Client: How can a nanobody grip a site that mixes greasy side chains with exposed backbone and an acidic edge? The target is a PAS domain-containing protein from Lactobacillus.

Target: MAEALYQFTDQERALYEKTPLPLLVMQVIDGEYHALLASDEYCKMVGSDRESMLEYLNHHSFGRVYPADVVRLATFSASAVKYPQCHLTYRLSIKGEYHTLFAHSKRIKTEDGTILFLVTYFDLGNDQSQQDQGTK

Starting nanobody: QVQLQESGGGLVQPGGSLRLSCTASESISSFDLMGWYRQISGKERELVARIVTANGATDYSDSVKGRFTITRDNTKNTVYLQMNSLKRGDTAVYYCNALRGRPVPPGDIWGQGTQVTVSS

In silico complex, binder last:
């Protein structure tokens, strides 16, 4: 692998973890997304502890995604690499029910030149009728 | 490289049942989504059913809801399609599909297809 995973300072980690928004910090290496860090608010939103959720994201990228949204989210992930920012909505299973999430991805460059993706989320709630339509 | 092998197709009377199997040459947990598509003669390939390999959540086309059931067995690297109450309109070549959403860009793999014929 030509690129190593980004190493946060303690100060950076604390800042991102305490961000008052649901946030993931991700890095892409050879087309693979690595979920490096999740904010406290992200963990609260998805109902999982940080370690468990990061492991899940890194090994089961789409495992809680509504089946009809998997292709759209995968296509979005490919687009997110190309553009400075982008967004989508998709359905994620939270405590056994699908919630529609709005996700906004912003590409940043660290001082050492590493490209990271800051993905913020808003939970728009659960709605059975929206889940059945599967449109965006 | 990765291969999908379908089996279980054949001739069946209307109202009958068949079970299709799709076995992957590697762990199906390495895919994010697996499913079945079909091509009715003279038409475009269409979705039948799909399953998220990690948690088993399913999605069905309207034409098969209540009649077909997709399941998976991660230990056998196999996805199944139980097809009940078959109709003449279900006659088609059925294809297994497996999708990886990563590395980006996403890619999928298709099986060779298995014929299902519903006829009296």
């Amino acid at each position: 692998m030509a690129e190593a995973l980004y190493q946060f300072t303690d100060q950076e980690r604390a800042l991102y973890e305490k961000t008052p928004l649901p946030l993931l910090v991700m890095q892409v290496i050879d087309g693979e997304y690595h979920a490096l860090l999740a904010s406290d608010e992200y963990c609260k939103m998805v109902g999982s502890d940080r370690e468990s959720m990061l492991e899940y994201l890194n090994h089961h990228s789409f495992g809680r995604v509504y089946p009809a949204d998997v292709v759209r989210l995968a296509t979005f992930s490919a687009s997110a690499v190309k553009y400075p920012q982008c967004h989508l909505t998709y359905r994620l299973s939270i405590k056994g029910e699908y919630h529609t999430l709005f996700a906004h991805s912003k590409r940043i460059k660290t001082e050492d030149g590493t490209i990271l993706f800051l993905v913020t989320y808003f939970d728009l709630g659960n709605d059975q009728s929206q889940q059945d339509q599967g449109t965006k | 490289q990765v291969q999908l092998q379908e089996s279980g197709g054949g001739l069946v009377q209307p109202g009958g049942s068949l079970r299709l199997s799709c076995t992957a040459s590697e762990s199906i947990s390495s895919f994010d989504l697996m499913g079945w598509y079909r091509q009715i003669s003279g038409k475009e390939r269409e979705l039948v059913a799909r399953i998220v390999t990690a948690n088993g959540a399913t999605d069905y086309s309207d034409s098969v809801k209540g009649r077909f059931t997709i399941t998976r067995d991660n230990t056998k690297n196999t996805v199944y399609l139980q097809m009940n109450s078959l109709k003449r309109g279900d006659t088609a070549v059925y294809y297994c599909n497996a999708l990886r959403g990563r590395p980006v860009p996403p890619g999928d793999i298709w099986g060779q297809g298995t014929q299902v014929t519903v006829s009296s």

Consultant: Nonpolar patches need burying, and polar groups that lose water need new partners. Every structure and binding outcome here is computed, not measured. Mutations are the binder's, and numbering is sequential along each chain, not an antibody scheme.

Client: Could V52T+R102W give the binder a tighter hold?

Consultant: No, a far looser predicted hold, with no reliable pose. V52 in CDR2 packs against target G63 and P67. R102 in CDR3 forms a salt bridge with target E32 and hydrogen-bonds to the backbone of L57 and N58. Threonine adds polarity and tryptophan removes the charge, so either could be responsible.

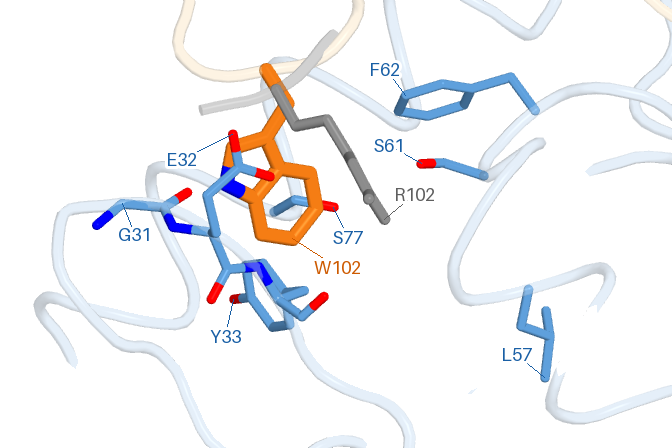
R102W overlaid on the lead's pose near target E32, Y33 and L57, with the old side chain gray, the new orange and target residues blue. These views use one predicted model apiece and draw its polar contacts as dashes; the text goes by what most predictions agree on, which may be fewer bonds.

Client: Is L99W deleterious to binding?

Consultant: Yes, it is predicted to be, and the pose becomes uncertain. L99 in CDR3 only grazes target V70 and V71, but that light contact may leave too little room for an indole.

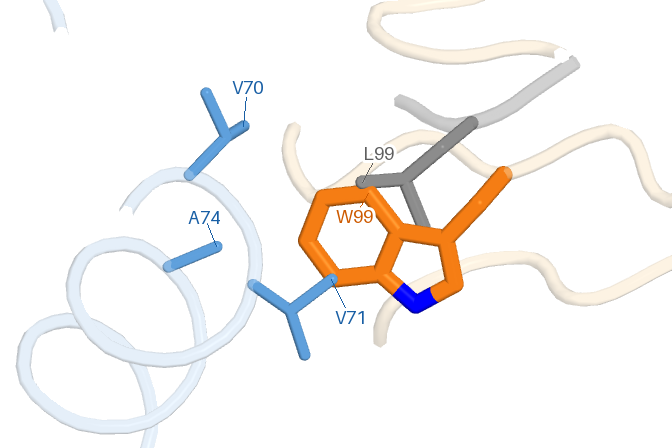
L99W beside target V70, V71 and A74.

Client: Should L33Y+G101S go into affinity maturation?

Consultant: No; the pair seems to undermine modelled binding severely, leaving no trustworthy placement. L33 in CDR1 rests on target P67 and V70, while G101 in CDR3 brushes F62 and A74. Both mutations add bulk and a hydroxyl near nonpolar surface, and their effects are inseparable here.

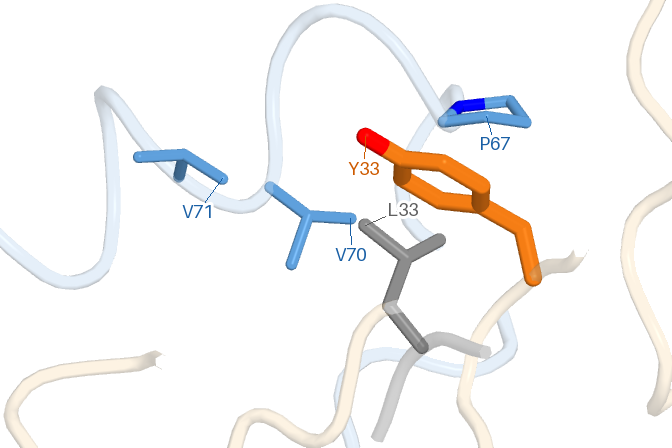
L33Y beside target P67, V70 and V71.

Client: Is D32N+N55E worse at binding than the current lead?

Consultant: Yes, far worse in prediction, without a settled pose. D32 in CDR1 lies against target F62, and N55 in CDR2 hydrogen-bonds to the backbone of G63. Glutamate's side chain cannot donate a hydrogen bond, but D32's lost charge could also matter.

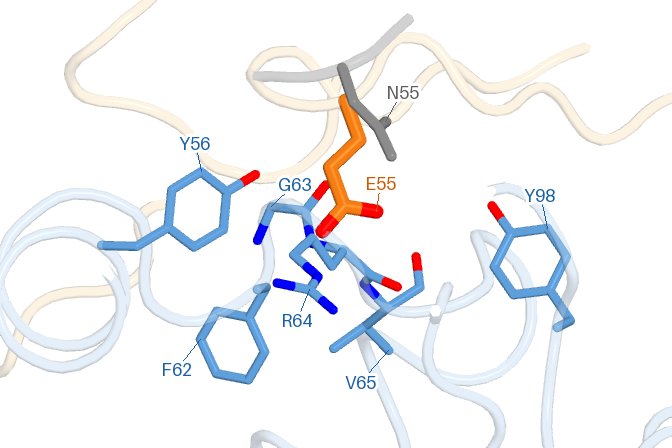
N55E overlaid on the lead's pose near target G63, R64 and Y98.

Client: Would swapping the current lead for G101R improve our hit?

Consultant: No, a large predicted setback, and docking becomes unreliable. G101 sits just at the surface of target F62 and A74. Arginine may not fit there, or the loop may need backbone angles that favor glycine.

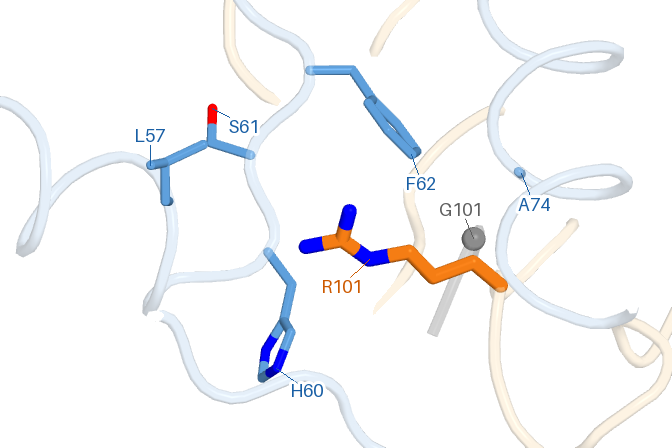
G101R near target L57, F62 and A74.

Client: Could D32G tighten the hold?

Consultant: No, the computed hold is much looser and the placement unclear. Glycine removes the side chain lying against target F62 and may make CDR1 floppier.

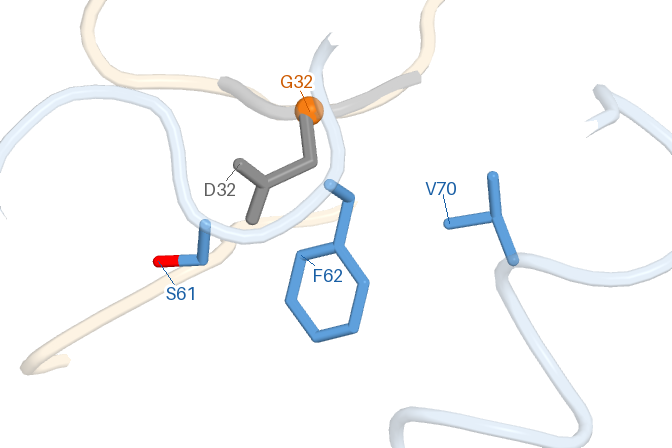
D32G overlaid on the lead's pose near target S61, F62 and V70.

Client: Is D59V deleterious?

Consultant: Yes, strongly so in the prediction, which finds no convincing pose. D59 in CDR2 packs against target P67. Valine would seem a natural partner for proline, so that contact doesn't explain the loss.

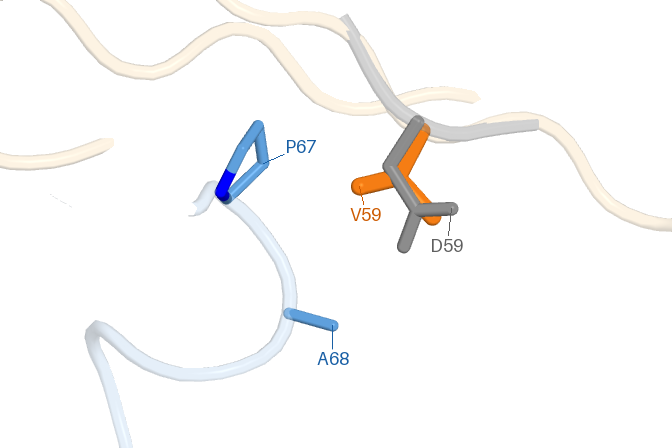
D59V overlaid on the lead's pose beside target P67 and A68.

Client: Should V52A+N55V go into affinity maturation?

Consultant: No; predicted binding falls sharply, and the pose is unresolved. Alanine offers less surface to target G63 and P67, while valine's side chain cannot hydrogen-bond to G63. Either loss could contribute.

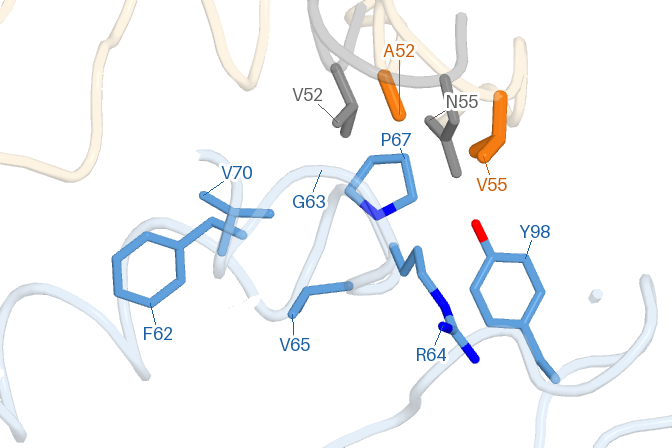
V52A+N55V near target G63, V65 and P67.

Client: Is the D32Y mutant a worse binder than the current lead?

Consultant: Yes, much worse by prediction, with no dependable placement. Tyrosine might in principle stack on target F62, yet it fails as glycine does. I infer that aspartate's particular size or charge matters.

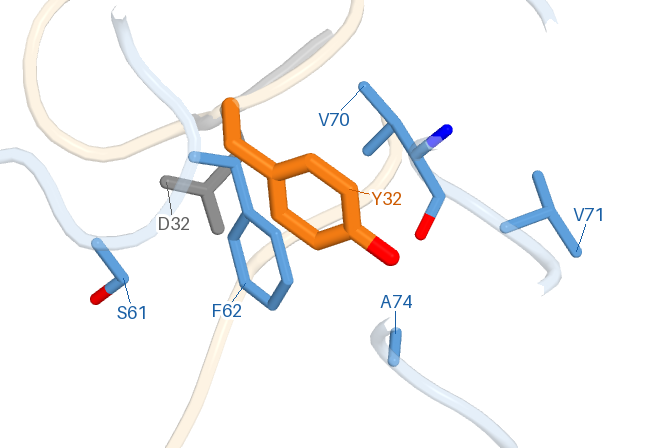
D32Y overlaid on the lead's pose near target F62, V70 and A74.

Client: Would switching to D59S improve our hit?

Consultant: No, a major computed setback, again with an uncertain pose. Neither serine nor valine substitutes for aspartate beside target P67. Both remove the charge, which may matter, though the contacts don't show why.

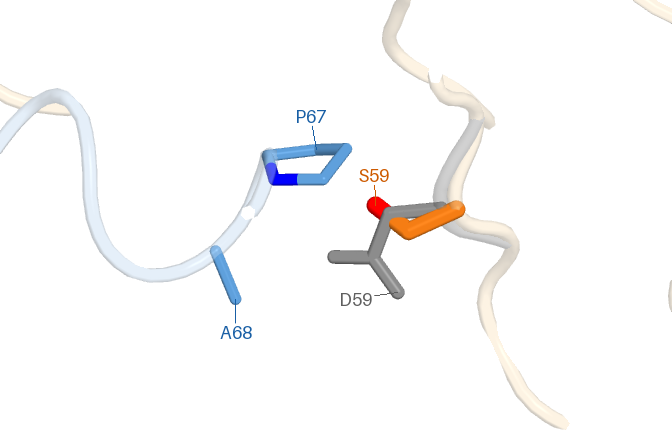
D59S overlaid on the lead's pose beside target P67 and A68.

Client: Could A54G+D108F give a tighter hold?

Consultant: Yes, a far tighter predicted hold, and this becomes the current lead. In CDR3, D108 has no steady target contact, whereas F108 packs against target V71. Position 54 in CDR2 grazes target G63 either way, but binder N55 gains a backbone-to-backbone hydrogen bond with G63. Covering valine with an aromatic ring and letting CDR2 flex are both plausible benefits, so neither mutation gets sole credit.

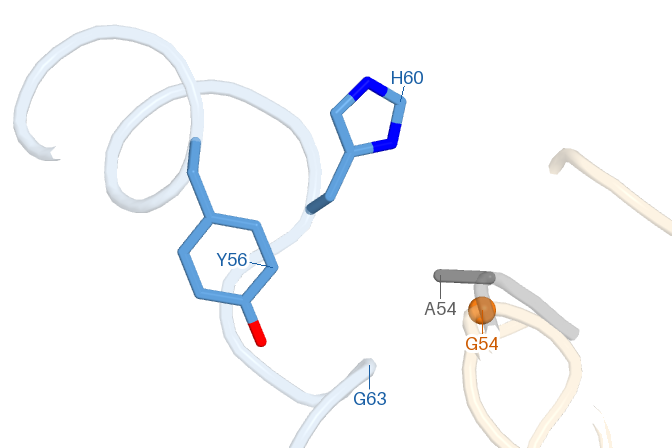
A54G near target Y56, H60 and G63.

Client: Is V104E deleterious to that lead?

Consultant: Yes, severely in the model, and no clear pose survives. V104 in CDR3 nestles against target G31, Y33, S77 and A78, with a backbone hydrogen bond to G31. Glutamate would probably bury an unpaired charge, close to the target's acidic E32.

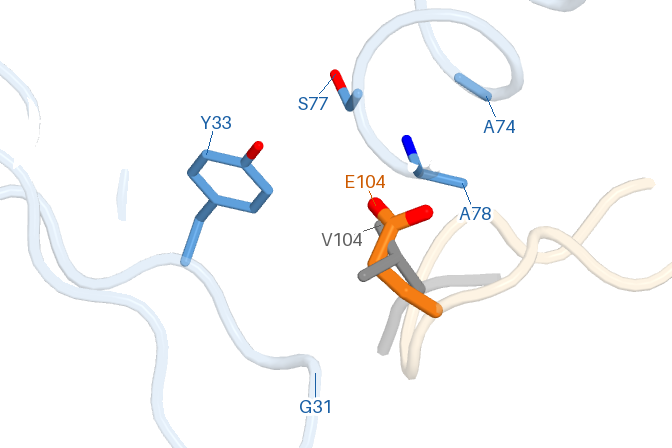
V104E overlaid on the lead's pose near target G31, Y33, S77 and A78.

Client: Should N55S go into affinity maturation?

Consultant: Yes; it seems to boost predicted binding, and it joins the current lead. S55 keeps a hydrogen bond to the backbone of target G63, but loses asparagine's packing and the backbone-to-backbone bond. A smaller donor may fit more comfortably, although the contacts alone don't explain the gain.

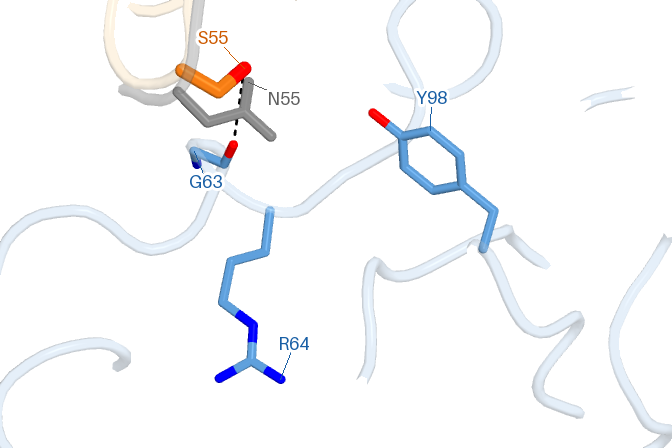
N55S near target G63, R64 and Y98.

Client: Is G107I worse at binding than the current lead?

Consultant: No, it is predicted to be better, and is carried forward. Neither residue at this CDR3 position steadily touches the target. Elsewhere, binder R102 gains a backbone-to-backbone hydrogen bond with target Y33 and packing on N58, while binder D59 reaches target A68. R102 loses its packing on target F62, and binder P103 and V104 lose theirs on G31. Isoleucine may act indirectly, by stiffening or reshaping the loop.

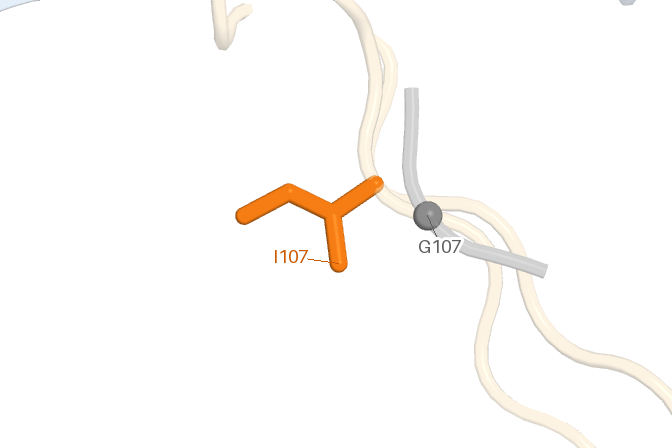
G107I, with no target residue close enough to draw.

Client: Would swapping the current lead for D32F+G101V improve our hit?

Consultant: No, a large predicted setback with no credible pose. D32 packs on target F62, and G101 skims Y33, F62 and A74. Enlarging both may crowd F62, though neither mutation is isolated here.

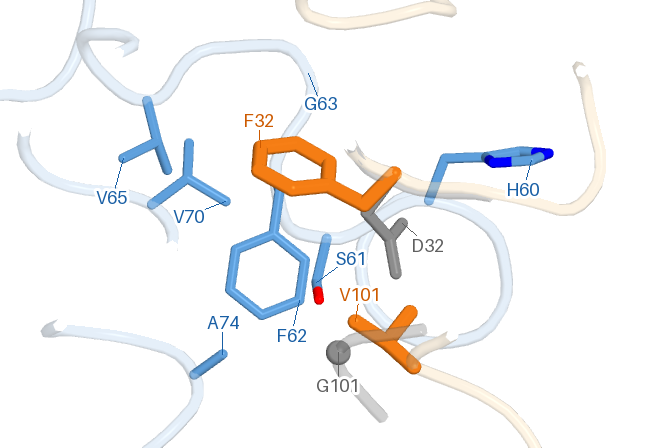
D32F+G101V overlaid on the lead's pose near target F62, V70 and A74.

Client: Which design is best overall?

Consultant: A54G+N55S+G107I+D108F, which has a confidently modelled interface and is predicted to bind far better than the start.

Final nanobody: QVQLQESGGGLVQPGGSLRLSCTASESISSFDLMGWYRQISGKERELVARIVTGSGATDYSDSVKGRFTITRDNTKNTVYLQMNSLKRGDTAVYYCNALRGRPVPPIFIWGQGTQVTVSS

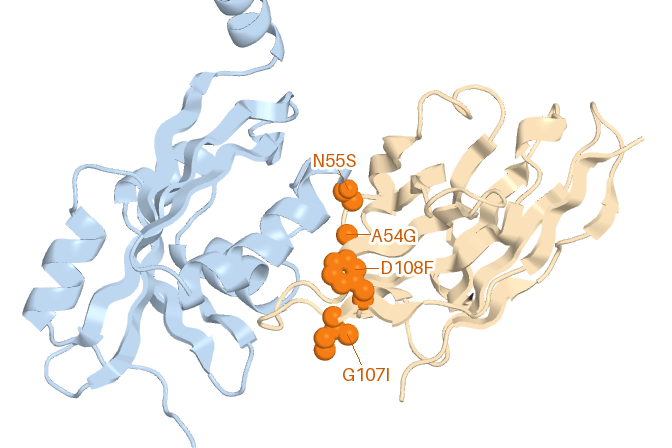
The final complex, target pale blue and binder pale orange, with side chains that differ from the start as orange spheres.

Client: What does this target want from a binder?

Consultant: The predictions favor nonpolar cover for the target's helical surface from P67 to T75, supplied by binder L33, V52, A57, L99, P106 and F108, with R50 against target A68. They favor arginine at 102 for target E32 and nearby backbone, a compact hydrophobic residue at 104 against target Y33 and S77, and a small hydrogen-bond donor at 55 for target G63. Isoleucine suits 107, and glycine at 54 is favored together with F108.

They also favor keeping binder D32, D59 and G101. Avoid tryptophan at 99, a large side chain at 101 and an acid at 104, and don't assume that an aspartate beside a greasy target residue should become hydrophobic.